The surface that this nanobody covers on its target, a glyoxalase-like domain protein from Planctomycetota, is made of several strands and the loops around them. The strands display a histidine, an arginine and a group of nonpolar side chains, while the loops add acidic residues, lysines and prolines. Every structure and every effect on binding described here is computed, a presumably reasonable estimate rather than a measurement.

The target sequence is: MKLHHIGVPVKEKMPDMMNFEPIKCWATDPETTPGRVEYLFFEPGSPITEPVTSVPHLAYRVDNFQEAIQGKQCVVGPMEVVPGLWIGFFWEDGNLIEYHEVPKA

The starting nanobody is: QVQLVESGGGLVQAGGSLRLSCAASGSISSFYLMGWYRQAPGKQREVVATSIEDTYTNYADSVKGRFTISRDNDKNTVDLQMNNLKPEDTADYYCRAESRVGGDYYEDYWGQGTQVTVSS

Predicted starting complex, target first:
């Protein structure tokens, strides 16, 4: 499974952040930071809550979210952010893990 | 095999316009993300504009209001219209496309780049 990004929450919006409005989140692009780090600022009222808003996470894109999340106890999600875009966060071996699926064609 | 090929770069005077185009070749049906990145000499690569699902577009603050990203999913192209160009826009511009699949099949495609030089 290939790492998509390392999510690192920050307390203030940073320059060059882009808005993903459906989850009230501003993010940098991991393609422009060392180590594929995505800095994240969550606005008040975001559906993404603790521990995600304060703990770094490892994010993976999966082909079938329902299958991939089976047997995991999500601490945030599972949720369908927009049609076909699924996201969920869970603990594994002391690490905060994100799985996400993007819409099919 | 998928290849991204950029075109439309060149030399332009400040205040002028250029249109960059990126065409994906190979057997592909669609991408999740397509976007434009740039790198000036001695600087880190930066995001210019991205288009997710042809629904969510994002722009770096430095180009908002001047640059417009557009996709044509039938042709598998992504274009960047650059207006009111400034010397600080001088850079190599790279096209990127991100696959929808995950796991070991996740693919991240990059073009070879096209040079944009904005003279004063």
């Amino acid at each position: 499974m290939k790492l998509h990004h390392i999510g690192v929450p920050v307390k203030e919006k940073m320059p060059d952040m882009m808005n993903f409005e459906p989850i009230k989140c501003w993010a940098t692009d991991p393609e422009t930071t060392p180590g594929r780090v995505e800095y994240l600022f969550f606005e008040p009222g975001s559906p993404i809550t603790e521990p995600v808003t304060s703990v770094p996470h490892l994010a993976y894109r999966v082909d079938n979210f329902q299958e991939a999340i089976q047997g995991k106890q999500c601490v945030v999600g599972p949720m369908e952010v927009v049609p076909g875009l699924w996201i969920g966060f869970f603990w594994e071996d002391g690490n905060l893990i994100e799985y996400h699926e993007v819409p099919k064609a | 095999q998928v290849q991204l090929v950029e075109s439309g770069g060149g030399l332009v005077q400040a205040g002028g316009s250029l249109r960059l185009s990126c065409a994906a070749s190979g057997s592909i049906s669609s991408f999740y993300l397509m976007g434009w990145y740039r790198q000036a000499p001695g600087k880190q690569r930066e995001v210019v504009a991205t288009s997710i699902e042809d629904t969510y577009t994002n722009y770096a603050d430095s180009v908002k209001g001047r640059f417009t990203i557009s996709r044509d999913n039938d042709k598998n192209t992504v274009d960047l219209q650059m207006n009111n160009l400034k010397p600080e826009d001088t850079a190599d511009y790279y096209c990127r496309a991100e696959s929808r699949v995950g796991g070991d099949y996740y693919e991240d495609y990059w073009g070879q780049g096209t040079q944009v030089t904005v003279s004063s």

Residues are numbered sequentially along each chain, without an antibody numbering scheme. At the outset, the binder's CDR3 lies against target K2, H4 and R61, and Y32 of its CDR1 rests on target R61, V102 and P103. Its CDR2 meets the target stretch from M18 to P22, and its framework residues Y37 and V47 lie against target D29.

The first mutant combines E53L in CDR2 with D104G and D108T in CDR3, and the predicted verdict is a gain. L53 keeps the contact with target P103 and adds A105. G104 exchanges the aspartate's hydrogen bond to target M1 for a backbone bond to target D63, and T108 removes a negative charge from beside target E31. Shedding acidic groups may suit these surroundings, but the pose also shifts, and no single substitution can take the credit. All three are carried forward.

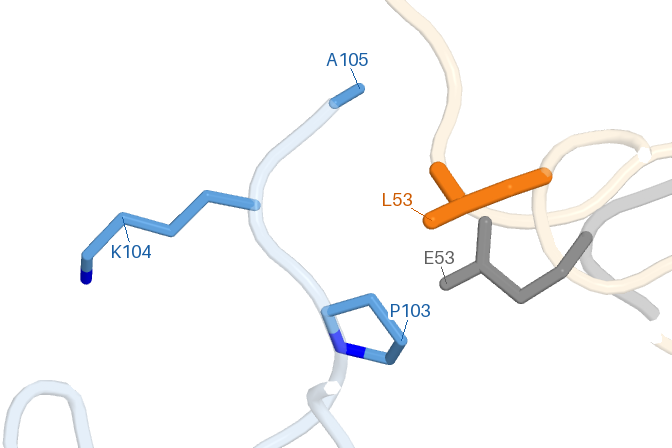
E53L beside target P103, K104 and A105, with the old side chain in gray, the new one in orange and target residues in blue. In every panel, a dashed line is a polar contact in that particular model; the text goes by what most predictions agree on, which may be fewer bonds.

The predicted effect of N58E on binding is strongly negative. In the running best, this CDR2 asparagine lies against target M18 and hydrogen-bonds to the backbone of target N19. The mutant cannot be placed reliably on the target. Glutamate is longer, charged and unable to donate a side-chain hydrogen bond, any of which could spoil the fit. N58 stays.

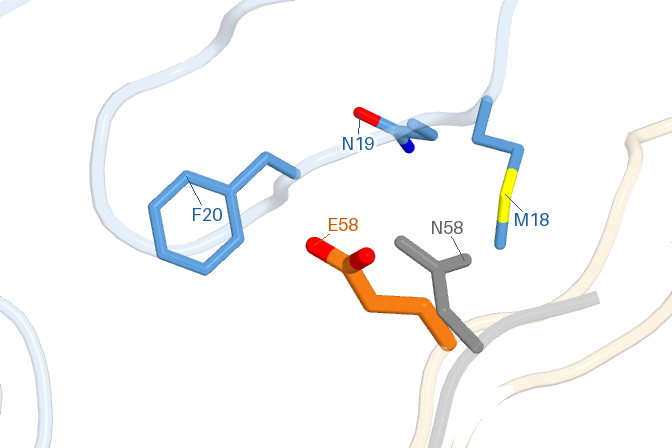
N58E beside target M18, N19 and F20.

Consider D54P, in CDR2. Relative to the running best, predicted affinity is about the same. The aspartate has no lasting contact with the target, whereas proline settles against target P83. Meanwhile binder L53 loses target P103, so one nonpolar contact may simply offset another. The running best is unchanged.

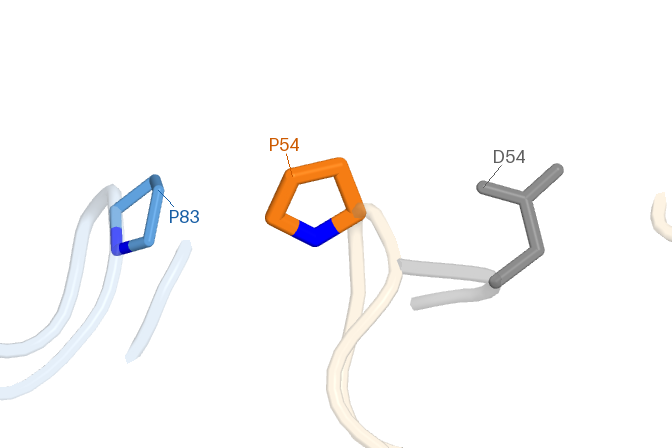
D54P near target P83, with the old binder superimposed on the new pose.

Together, Y59I in CDR2 and R96H and G103V in CDR3 are predicted to disfavor complex formation strongly. Beforehand, Y59 only brushes target M18, R96 forms a salt bridge with target E31, and the G103 backbone hydrogen-bonds to target D63. Afterward, no dependable pose emerges. A shorter, mostly neutral histidine would probably forfeit the salt bridge, and valine may resist a backbone shape that glycine allows, but the effects cannot be separated. None is kept.

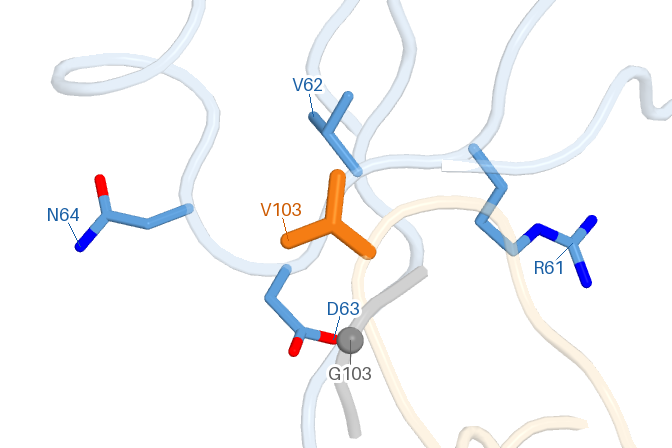
G103V near target R61, V62, D63 and N64, with the mutant superimposed on the earlier pose.

When Y56V is modeled, the complex is greatly destabilized. The CDR2 tyrosine lies against target P22 and V82, and with valine the binder has no well-defined position. Both target side chains are nonpolar, so the likely difficulty is reach: a short, branched residue cannot cover what an aromatic ring does. Y56 is retained.

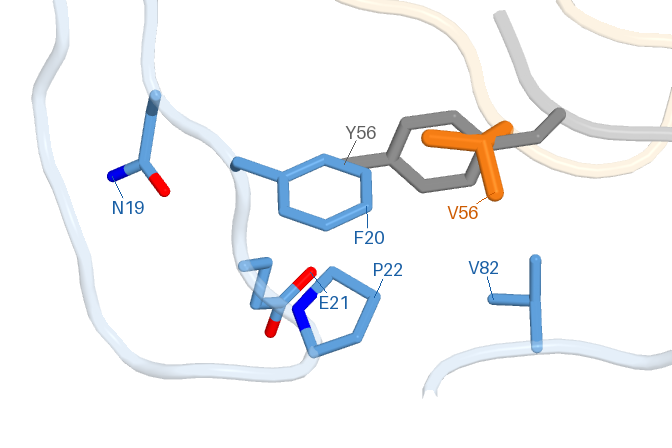
Y56V with target N19 through P22 and V82.

What R100T produces is tighter predicted binding. The CDR3 arginine forms a salt bridge with target D63 and hydrogen-bonds to the backbones of D63 and V102, but it also sits close to the positive charge of target K104. Threonine merely grazes target R61 and V102, while binder Y32 gains packing on target R61 and binder Y106 on target K2. Relief of repulsion and better seating of these rings may outweigh the lost bonds. T100 joins the running best.

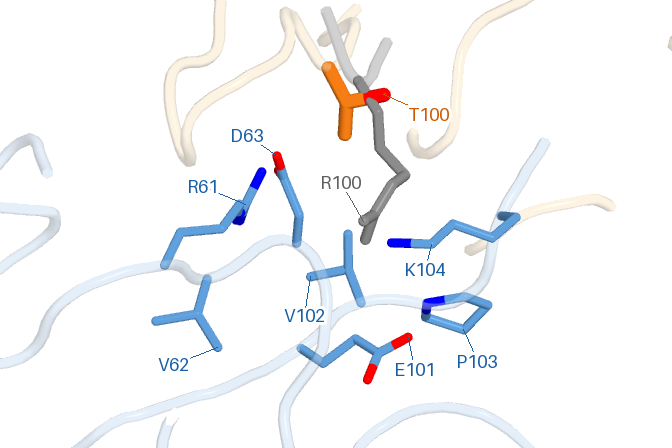
R100T among target R61, D63, V102, P103 and K104.

For Y106V, the computed verdict is a large loss. This CDR3 tyrosine rests on target K2 and H4 and hydrogen-bonds to target R36, whereas the mutant yields no trustworthy arrangement of the two proteins. Valine has neither the hydroxyl nor the broad face of the ring, and probably leaves this patch poorly covered. It is discarded.

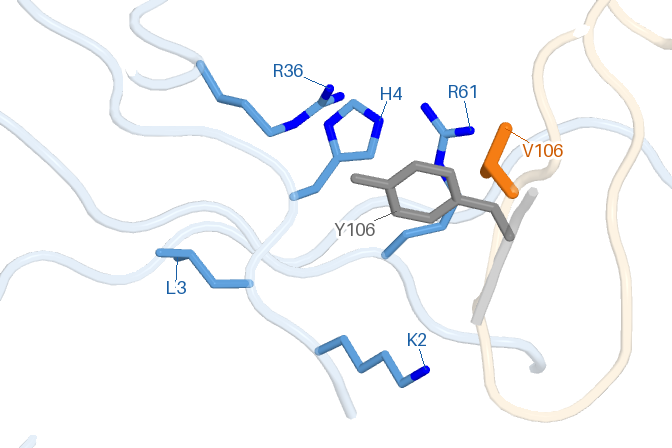
Y106V with target K2, H4, R36 and R61.

The effect of S99R, in CDR3, on predicted binding is positive. Neither serine nor arginine makes a persistent contact with the target here. Elsewhere, binder Y37 loses its packing on target E31, and binder Y106 its packing on target K2. The contacts do not explain the improvement. R99 is carried forward.

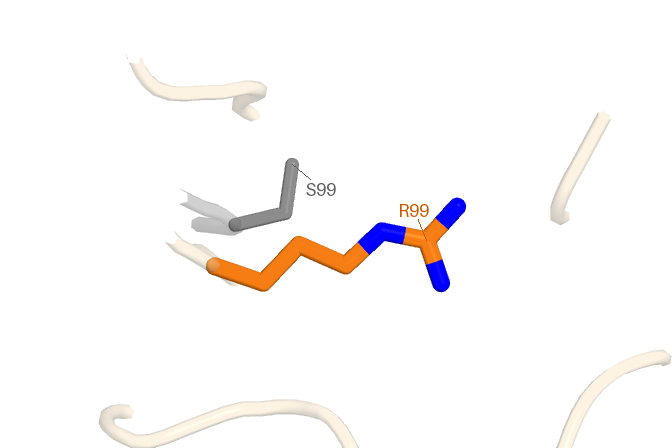
S99R, with no target residue near enough to be drawn.

Consider T108Y, also in CDR3. Expected affinity is lowered relative to the running best. Threonine makes glancing contact with target E31, and the larger tyrosine finds no steady partner, although binder Y37 regains its contact with E31. The added bulk brings no interface of its own, but the contacts leave the loss unexplained. T108 remains.

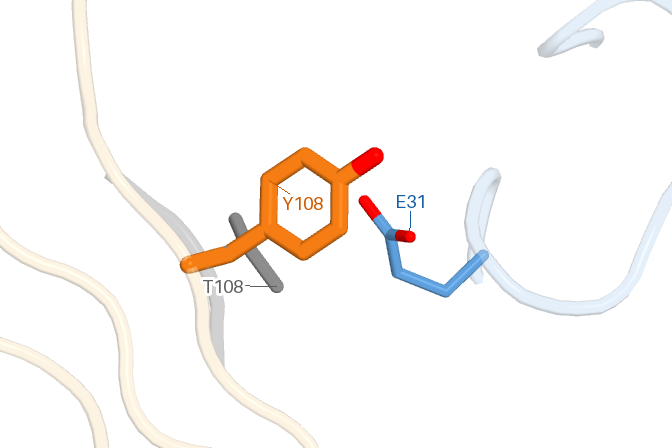
T108Y near target E31.

The combination of D54P and T55S in CDR2 with Y105L and Y106W in CDR3 is predicted to favor complex formation. W106 keeps the tyrosine's contacts with target H4 and R61 and extends to target K2, against which L105 lies just as Y105 does. P54 skims target P83, S55 has no more of a steady partner than T55, and binder L53 loses target P103. The broader indole ring is a plausible contributor, especially as D54P alone is about neutral in an earlier background, but no mutant isolates it. All four enter the running best.

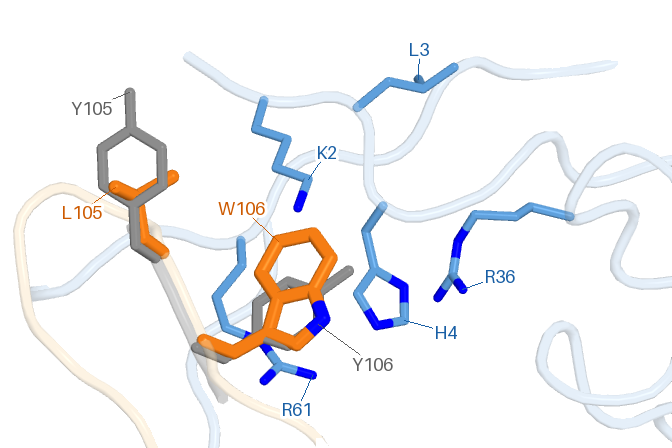
Y106W and Y105L with target K2, H4, R36 and R61.

What S30D in CDR1, L53R in CDR2, and G104D and L105Q in CDR3 jointly produce is weaker predicted binding. R53 keeps the contact with target A105, adds K104 and hydrogen-bonds to the backbone of target P103. However, D104 now lies against target V62, and binder positions 103 and 104 both lose their backbone bonds to target D63. Q105 scarcely reaches target K2, and D30 loses the serine's faint contact with target A105. The losses in CDR3 may outweigh what the arginine adds, and the set is dropped.

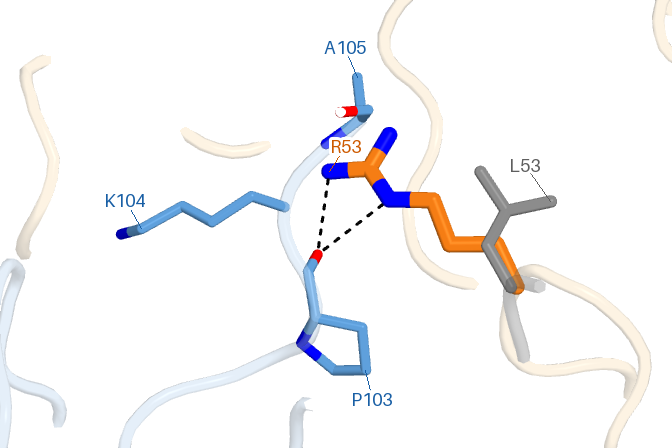
L53R beside target P103, K104 and A105.

When Y32D is modeled, the complex is destabilized. The CDR1 tyrosine hydrogen-bonds to target R61 and lies across R61, V102 and P103. Aspartate keeps only V102 of these and finds a hydrogen bond to the backbone of target A105. Despite its complementary charge, it forms no salt bridge with target R61, which suggests that the ring's reach and surface matter more here. Y32 is kept.

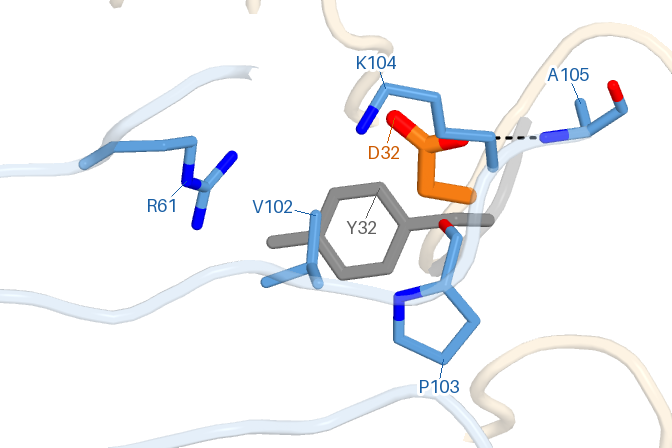
Y32D with target R61 and V102 through A105.

For S29A in CDR1, I52V and N58G in CDR2, and R96Q in CDR3, the predicted verdict is a heavy loss. In the running best, S29 is in marginal contact with target A105, I52 rests on target P103, N58 engages target M18 and N19, and R96 pairs with target E31. The mutant has no reliable pose. Glycine removes the asparagine's amide and glutamine removes the arginine's charge, so both are reasonable suspects, though neither is tested alone. The running best stands.

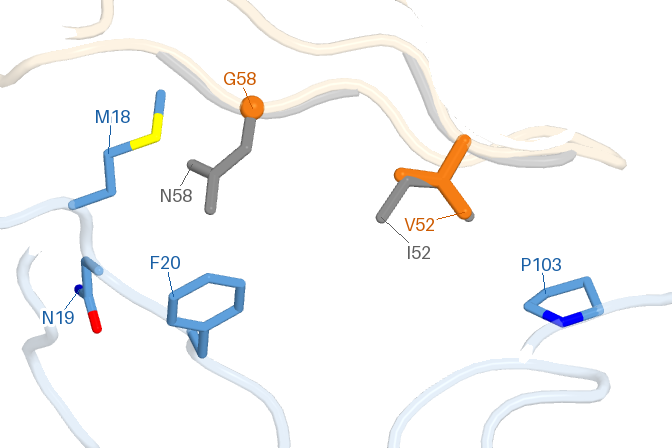
I52V and N58G with target M18, N19, F20 and P103, the mutant superimposed on the earlier pose.

The computed effect of W106M on binding is strongly negative. The CDR3 tryptophan spans target K2, H4 and R61, while methionine retains only H4. Taken with the valine result, this suggests that hydrophobicity is insufficient and that the site favors a broad, flat ring, a common partner for histidine and for basic side chains. W106 stays.

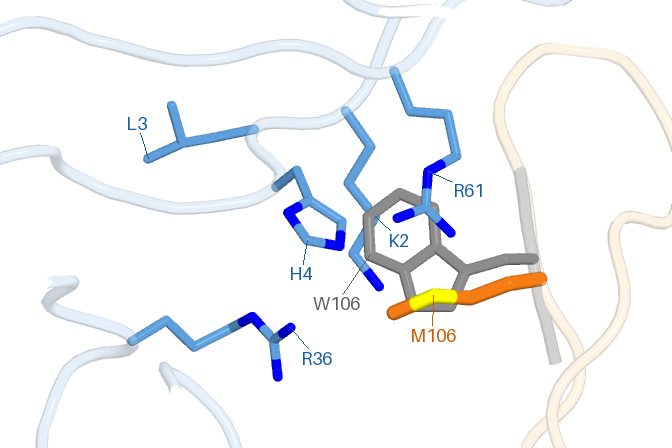
W106M with target K2, H4, R36 and R61.

Consider F31E in CDR1 and Y59F in CDR2, together with E98Q and T108N in CDR3. Predicted affinity is sharply lowered, and the binder's placement becomes uncertain. Beforehand, F31, Y59 and T108 only brush target A105, M18 and E31, respectively. E98 forms a salt bridge with target R61, although it also lies near the like charge of target E31. Neutralizing it may cost more in attraction than it saves in repulsion, but the other substitutions could contribute. None is adopted.

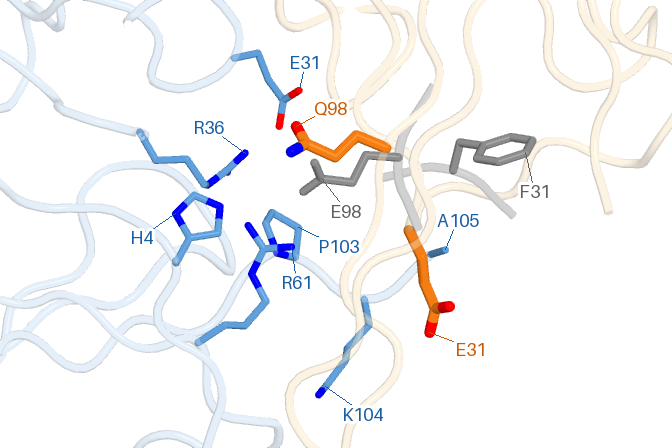
E98Q and F31E with target H4, E31, R36, R61 and P103 through A105, the mutant superimposed on the earlier pose.

Y56L, in CDR2, is expected to disfavor complex formation. Leucine keeps the tyrosine's contact with target V82 and adds P22, and binder Y59 and D61 gain backbone bonds to target N19 and M17. Binder N58 picks up target F20 but loses its hydrogen bond to N19, and binder Y32 loses target P103. This rearrangement may account for the loss. Leucine is less damaging than valine is in an earlier background, consistent with a need for reach, but tyrosine is retained.

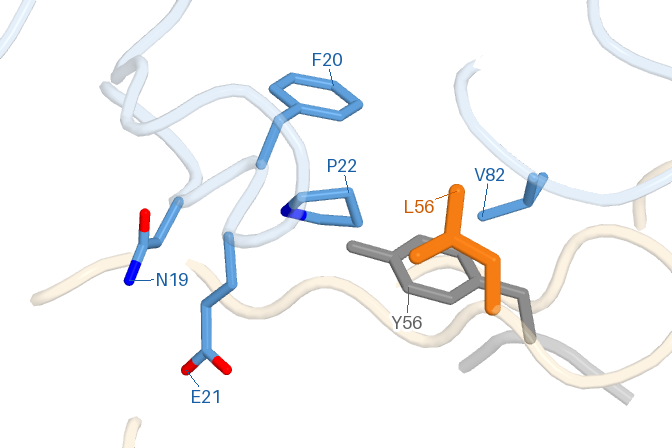
Y56L with target N19 through P22 and V82.

The best design overall carries E53L, D54P, T55S, S99R, R100T, D104G, Y105L, Y106W and D108T. It is predicted to bind far better than the starting nanobody, and its interface is modeled with confidence.

Its sequence is: QVQLVESGGGLVQAGGSLRLSCAASGSISSFYLMGWYRQAPGKQREVVATSILPSYTNYADSVKGRFTISRDNDKNTVDLQMNNLKPEDTADYYCRAERTVGGGLWETYWGQGTQVTVSS

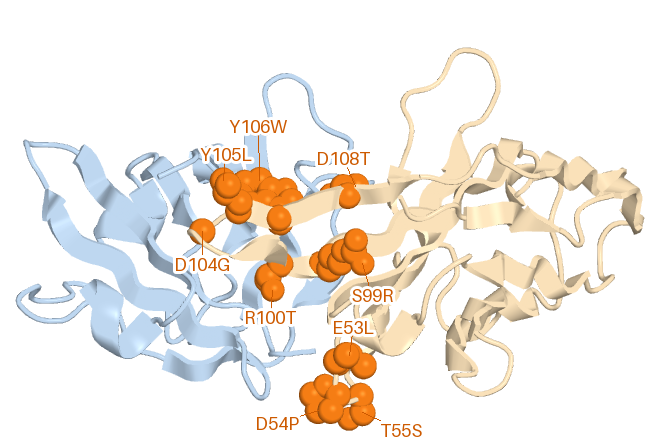
The whole final complex, with the target in pale blue, the binder in pale orange and the side chains that differ from the start as orange spheres.

The predictions favor a binder with aromatic side chains at three positions: tryptophan or tyrosine at 106, over target K2, H4 and R61; tyrosine at 32, against target R61, V102 and P103; and tyrosine at 56, against target V82. They also favor asparagine at binder position 58, bonded to the backbone of target N19. Single substitutions support each of these preferences.

Combined substitutions point, less certainly, to keeping the salt bridges from binder R96 to target E31 and from binder E98 to target R61. They likewise favor glycines at binder positions 103 and 104, whose backbones meet target D63, and leucines at 53 and 105, against target A105 and K2. The binder also fares better with threonine than arginine at 100 and, for no evident reason, with arginine than serine at 99. What the predictions discourage is replacing the three rings with smaller side chains, putting glutamate at 58 or tyrosine at 108, and probably placing like charges at 100 and 108, beside target K104 and E31.